# Shaping a minibinder against a VapC ribonuclease

The target is a VapC toxin family PIN domain ribonuclease from Bacteroidota: MYLLDTNIIIFSFRGNKKVNEKISVVGFKNCYISEITIAELHCGAEKSNNKAYNINLLNEFLKKVTVIPIKDVIDCFAFERVRLEKIGNKLDNFDLLIGATAIVNNLVLVTNNTKHFDRMSLKSIEDWTN

The starting minibinder has 83 residues: PTFNETFDLVKETRDRHGLPEVTDDEISSIVFFFAIEKDSGNVDFDKVLDFILARVDAEGNPAREAFAKSVVDLFKRIDAADQ

A model of the two together, with the target as the first chain:
Amino acid sequence: MYLLDTNIIIFSFRGNKKVNEKISVVGFKNCYISEITIAELHCGAEKSNNKAYNINLLNEFLKKVTVIPIKDVIDCFAFERVRLEKIGNKLDNFDLLIGATAIVNNLVLVTNNTKHFDRMSLKSIEDWTN
Amino acid sequence: PTFNETFDLVKETRDRHGLPEVTDDEISSIVFFFAIEKDSGNVDFDKVLDFILARVDAEGNPAREAFAKSVVDLFKRIDAADQ
Repeated sequence: MYLLDTNIIIFSFRGNKKVNEKISVVGFKNCYISEITIAELHCGAEKSNNKAYNINLLNEFLKKVTVIPIKDVIDCFAFERVRLEKIGNKLDNFDLLIGATAIVNNLVLVTNNTKHFDRMSLKSIEDWTN
Repeated sequence: PTFNETFDLVKETRDRHGLPEVTDDEISSIVFFFAIEKDSGNVDFDKVLDFILARVDAEGNPAREAFAKSVVDLFKRIDAADQ
């Protein structure tokens, strides 16, 4: 079971062959995303030259994957934020929420920014762009 | 066929219709949309056609409409072969 980071989904929409082959192998039903990722993808669509097209693609994609709400990861997010601040390894709140989602739900985090997440208490990290 | 094989077939269809302005990124989005529909088990080909027409800006352009219909026919053959 895999949690897809926002950038991985953007790579998929842009036709990255390695990402799309991996999604096909594991199946959409085994792919999860955070509510934070939905917000980030909507922001990307607002910035694009083809907003309506990108929103339509996103809406169809959201019907196929499981969305995880942030309400169940707040305690983990707060713990990781304070722990990392104490050792001088501050992370963006969105990264912390996405990482916390993977921790709480025991998901493999899929990202191309493995260095952002290697300081969190994650079980496993994969980069499907390699 | 795989995602990449399907991508190559749609790219060849674009080339046969002489539409180089339809970019590889646009083709990838079309193929990805079809893959999403196939995951449901039953493809709604009217919806696929509508998505392609919106993507290729086919208003009043017979060549782009012909391309969209050719791609839908290709997808129908792929879907039937997987049944």

The site is mostly helical. It combines the target's hydrophobic F13, F28, Y53, L57 and F61 with polar and charged residues, including N20, E21, E60 and K64, and a loop at G15 and N16. Binder helix 2 supplies most of the contacts, assisted by helices 1 and 3.

All structures and binding outcomes here are computed, and none is measured. Each design mutates the working design, the best binder up to that point.

## Helices 1 and 2 across the site

The first design carries N4->D/S29->W. Binder N4 hydrogen bonds to target E21, and S29 to target Y53 and the backbone of target F13. The pair seems to diminish predicted affinity greatly, and no reliable complex emerges. Aspartate may repel target E21, or tryptophan may overfill the serine's space, but the effects cannot be separated.

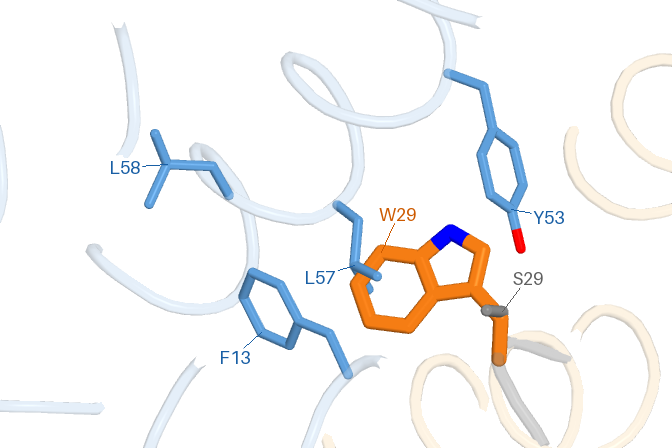
S29->W is overlaid on the earlier pose near target F13 and Y53, with the old side chain gray, the new one orange and target residues blue. The close-ups each come from a single predicted structure, whose polar contacts are dashed; the discussion ignores those that don't recur across predictions.

In F3->L/E26->A/I30->V/D39->M, binder F3 starts against target N20 and D39 against target F28, while E26 and I30 have no consistent partner. Relative to the working design, the set is predicted to disfavor complex formation strongly. The binder's placement becomes uncertain, and no single mutation can be blamed.

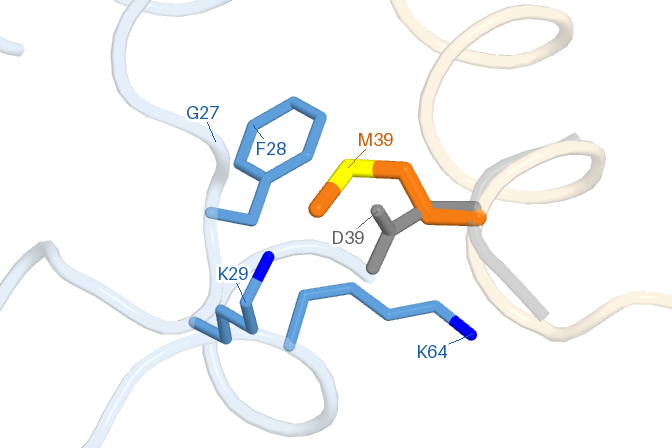
D39->M is overlaid on the earlier pose near target F28 and K64.

D39->Y changes only the aspartate resting on target F28. The predicted result is poorer binding. With no dependable pose the cause is unclear, although an aromatic neighbor evidently does not guarantee that another ring will help.

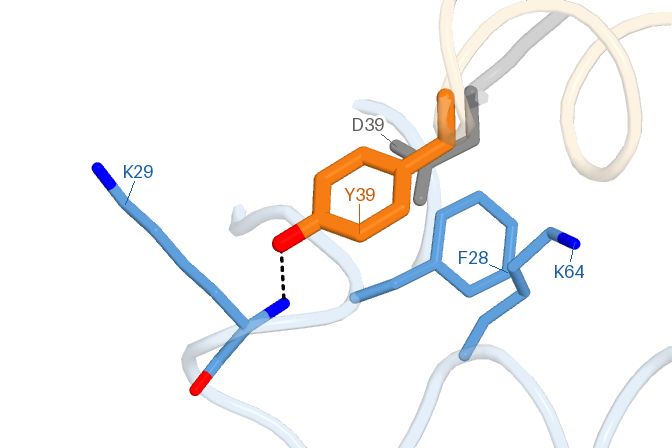
D39->Y is shown with target F28, K29 and K64.

F32->K/F51->Y alters two binder rings: F32 lies among target F13, N20, F28, L57 and F61, and F51 rests on target Y53. The modelled complex is likely much looser than with the working design, and its geometry is unresolved. Burying a charge among hydrophobic residues is a plausible cost, though the tyrosine may contribute.

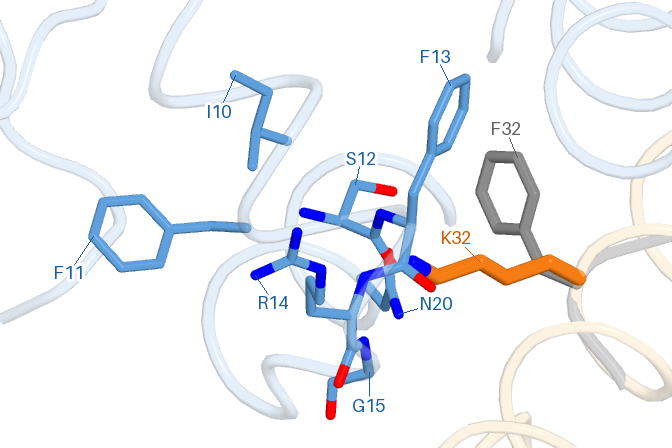
F32->K is overlaid on the earlier pose near target F13 and N20.

## Helix 2 beside target F28 and E60

A35->L enlarges a binder residue that only grazes target F28. The mutation greatly improves predicted affinity and enters the working design. Leucine lightly contacts target S24 and F28, and binder D39 gains a salt bridge to target K64. The larger side chain may seat the helix better, though such light contacts hardly explain the size of the gain.

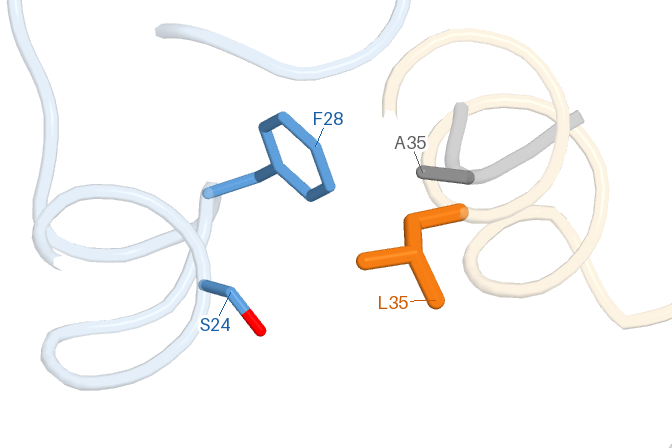
A35->L is shown with target S24 and F28.

Next comes F7->V/I36->V/E37->D/D39->N. Binder F7 rests on target K17, and I36 on target F28, E60, F61 and K64. Binder E37 lies near target E60, while D39 engages target F28 and K64. Together the mutations seem to diminish predicted affinity sharply, leaving no credible pose. The smaller valines may lose packing, and neutral asparagine cannot keep the salt bridge.

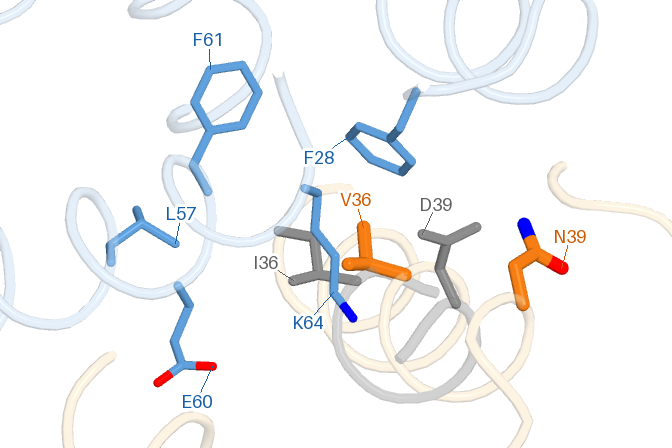
I36->V/D39->N is shown with target F28, E60, F61 and K64.

F34->Y/E37->Q changes binder F34, which has no lasting target contact, and E37, whose negative charge sits near that of target E60. Relative to the working design, the pair is predicted to favor complex formation, and both mutations are kept. Binder Q37 hydrogen bonds to target E60, while Y34 remains unengaged. Trading repulsion for a hydrogen bond is the likely benefit, although neither mutation is tested alone.

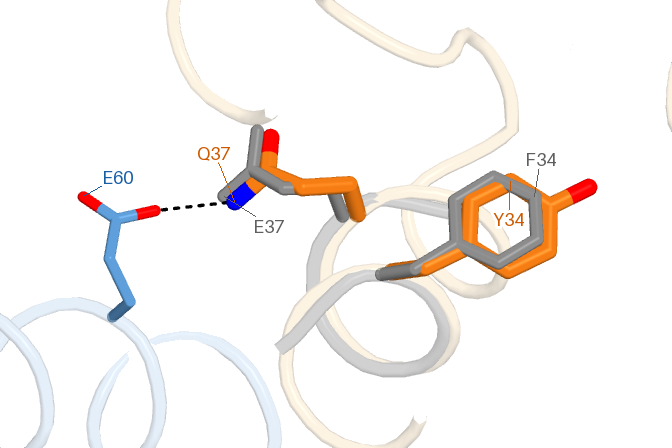
F34->Y/E37->Q is shown with target E60.

## Helix 2 near target F13 and N20

S29->T adds a methyl group to a serine that now only brushes target F13, R14, G15, N20 and Y53. On balance, predicted binding is unaffected, so serine stays. Threonine also reaches target S12 and L57, apparently too lightly to matter.

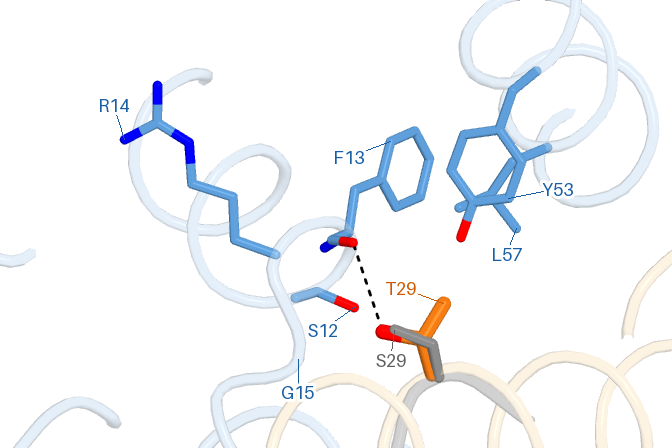
S29->T is shown with target S12 through G15, Y53 and L57.

F32->N replaces the ring now nestled against target N20, I23, F28 and F61. The modelled complex is likely looser than with the working design. Asparagine hydrogen bonds to target S12 and still meets target N20, while binder F3 and F33 gain packing on target S24 and L57, respectively. These additions apparently fail to repay the lost hydrophobic contact.

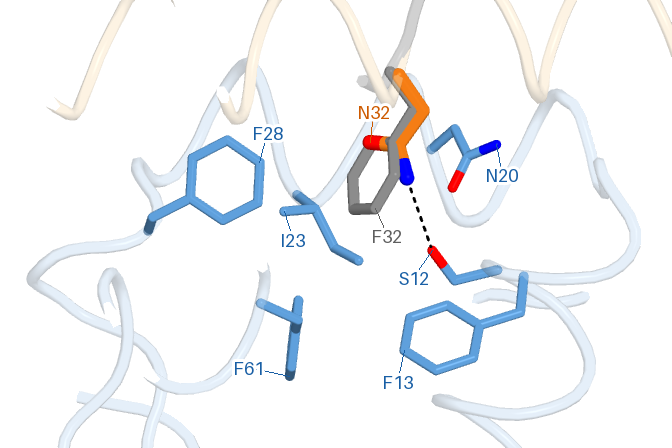
F32->N is shown with target S12, N20, I23, F28 and F61.

F7->R/F32->V/F33->Y/F51->L replaces that same ring along with binder F7 on target K17, F33 on target E60, and F51 on target Y53 and L57. The combination severely weakens predicted affinity, and no trustworthy pose results. Arginine may repel target K17, and valine and leucine may leave gaps, but their shares are unknown.

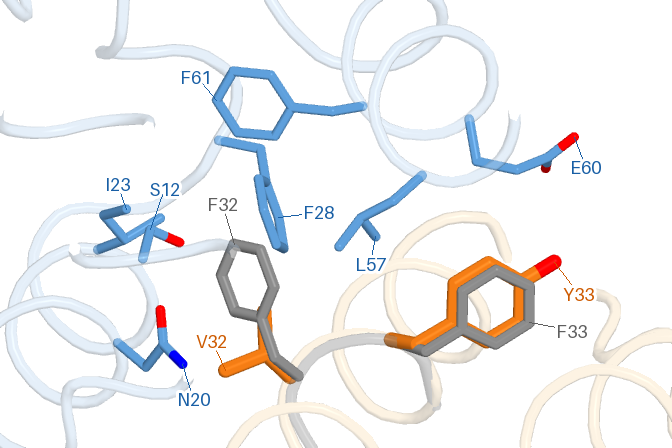
F32->V/F33->Y is overlaid on the earlier pose near target F28, E60 and F61.

## Helices 2 and 3 around target Y53 and F28

V56->T places a hydroxyl at a binder position with no regular target contact. It seems to leave predicted affinity intact and is not retained. Threonine also finds no partner, which probably explains the indifference.

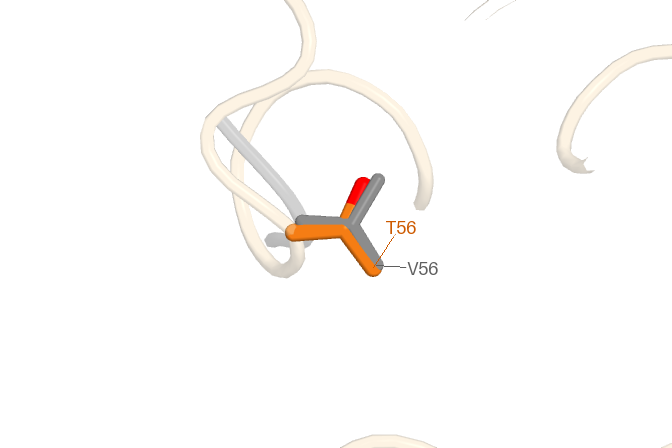
V56->T is shown with no target residue close enough to draw.

R55->E reverses the charge of a binder residue that both lies against target Y53 and hydrogen bonds to it. Relative to the working design, it is predicted to disfavor complex formation strongly. Glutamate keeps a hydrogen bond to the tyrosine but loses the packing. That loss, the new negative charge or both may be responsible.

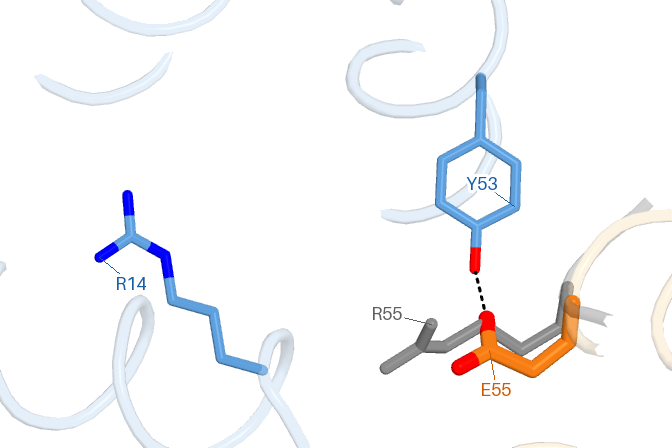
R55->E is shown with target R14 and Y53.

In P1->M/S29->T/F32->L/A54->G, binder P1 and A54 lack stable target contacts, S29 skims the region around target G15, and F32 meets target N20, I23, F28 and F61. The net prediction is improved binding, and all four mutations join the working design. Binder L32 lies against target N20 and F28, T29 touches only lightly, and M1 and G54 remain unengaged. Binder R55 loses its hydrogen bond to target Y53. These contacts do not explain the gain, which belongs to the set as a whole.

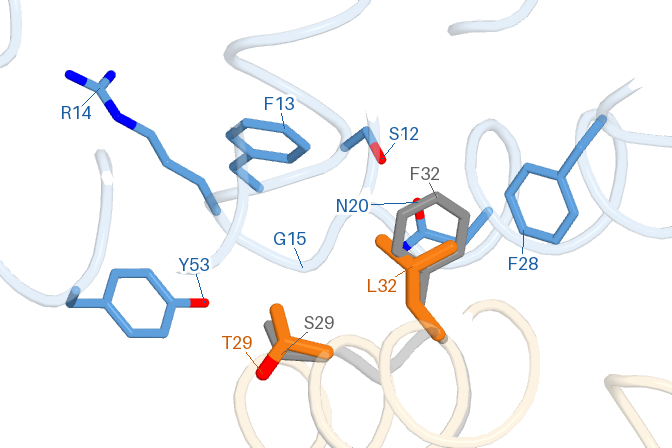
S29->T/F32->L is shown with target F13, G15, N20, F28 and Y53.

L32->S substitutes a small polar residue for the leucine on target N20 and F28. The modelled complex is likely far looser than with the working design, with no well-defined arrangement. Like the asparagine result, this suggests that binder position 32 needs hydrophobic bulk.

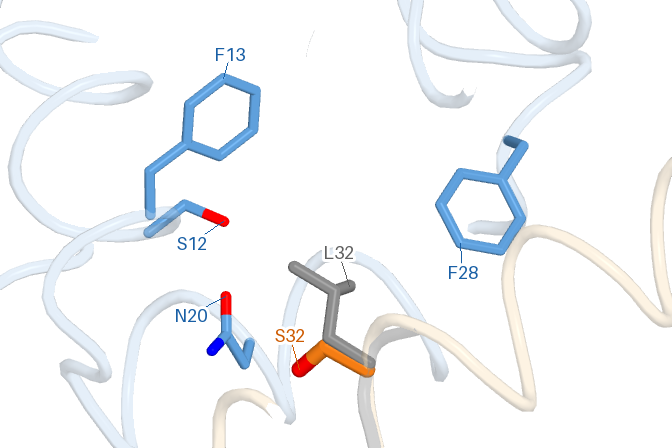
L32->S is overlaid on the earlier pose near target N20 and F28.

R55->L removes the charge from a side chain still leaning on target Y53. It leaves predicted affinity about as it is, and arginine stays. Leucine preserves the packing, binder T29 gains hydrogen bonds to the backbone of target F13 and G15, and binder D39 contacts target K64. Read alongside the glutamate result, this suggests that nonpolar contact matters more here than positive charge.

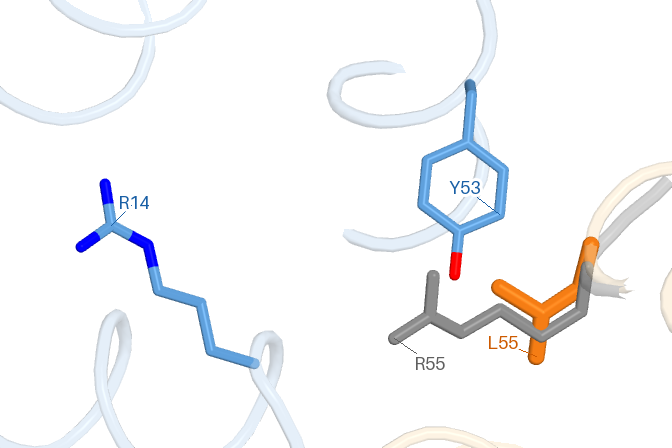
R55->L is shown with target R14 and Y53.

F51->L replaces the binder ring that rests on target Y53. It seems to diminish predicted affinity greatly. Leucine still meets the tyrosine, binder T29 gains the same backbone hydrogen bonds, and binder F33 reaches target L57, so the contacts alone do not explain the loss. A flat aromatic face may fit the tyrosine better than a branched chain does.

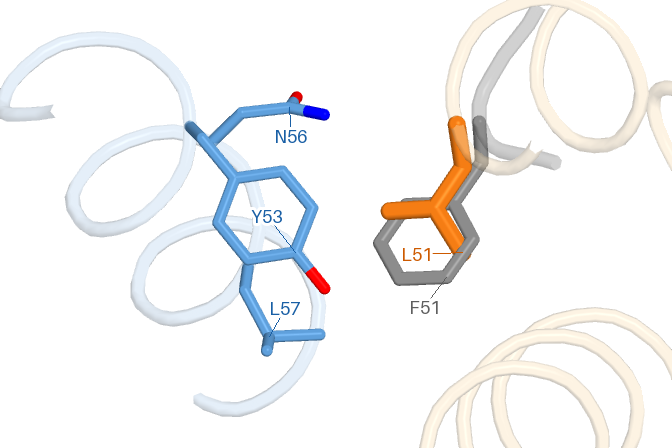
F51->L is shown with target Y53, N56 and L57.

## The target's G15 loop and charged rim

Before D25->N/Q37->E/K47->L/D50->S, binder D25 rests on target G15, Q37 hydrogen bonds to target E60, and D50 has no steady partner. Binder K47 forms a salt bridge with target E60 while lying near target K63. Relative to the working design, the set is predicted to disfavor complex formation strongly.

Binder N25 keeps its contact, but E37 again faces a like charge, and L47 merely grazes target N56 and E60. Binder F51 and R55 lose their packing on target Y53, although T29 gains backbone hydrogen bonds and L32 reaches target F13. A plausible cause is the exchange of attraction for repulsion at target E60.

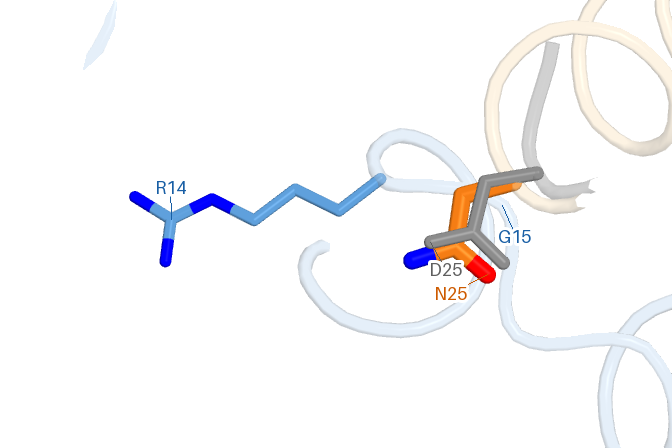
D25->N is shown with target R14 and G15.

In F3->H/S28->Y/D39->E/S40->W, binder F3 starts against target N20, E21 and S24, and S28 hydrogen bonds to target N20 and the backbone of target G15. Binder D39 rests on target F28, and S40 brushes target K64. The predicted result is much poorer binding, without a reliable pose. Tyrosine may be too large for the serine's place beside the loop, though any of the mutations could contribute.

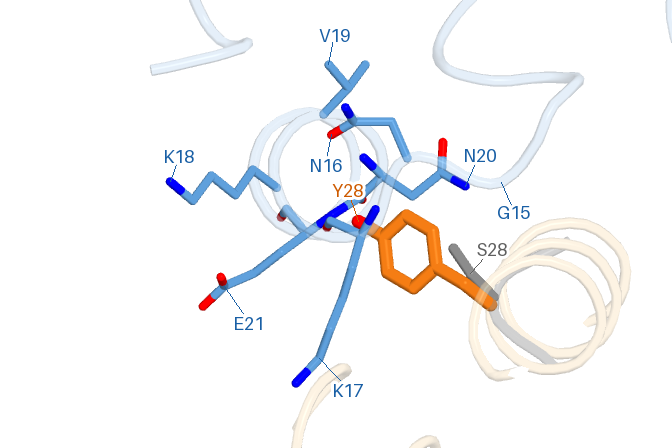
S28->Y is overlaid on the earlier pose near target G15, N16 and N20.

## The interface as a whole

The best design carries P1->M/S29->T/F32->L/F34->Y/A35->L/E37->Q/A54->G and has a confidently modelled interface. It is predicted to bind far better than the starting design, and its sequence is: MTFNETFDLVKETRDRHGLPEVTDDEISTIVLFYLIQKDSGNVDFDKVLDFILGRVDAEGNPAREAFAKSVVDLFKRIDAADQ

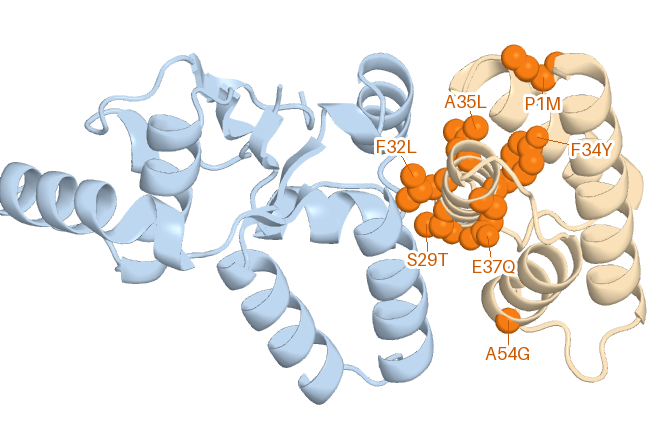
The final complex shows the target in pale blue, the binder in pale orange and side chains that differ from the start as orange spheres.

The predictions favor a hydrophobic face on binder helix 2 against target F28, with leucine or phenylalanine at 32, leucine at 35 and the original isoleucine at 36. A35->L is the only mutation that improves predicted binding on its own. Against target Y53, they favor phenylalanine at binder position 51 and a side chain able to pack, arginine or leucine, at 55.

Around this core, the favored design meets target E60 with neutral Q37 and positive K47, keeps the small S28 beside target G15, and retains F3, N4 and F7 along the target helix bearing K17 and E21. Support for these choices comes only from combined mutations. The predictions argue against polar residues at binder position 32, tyrosine at 39, leucine at 51 and glutamate at 55, and more tentatively against an acid at 37 or bulky rings at 28 and 29.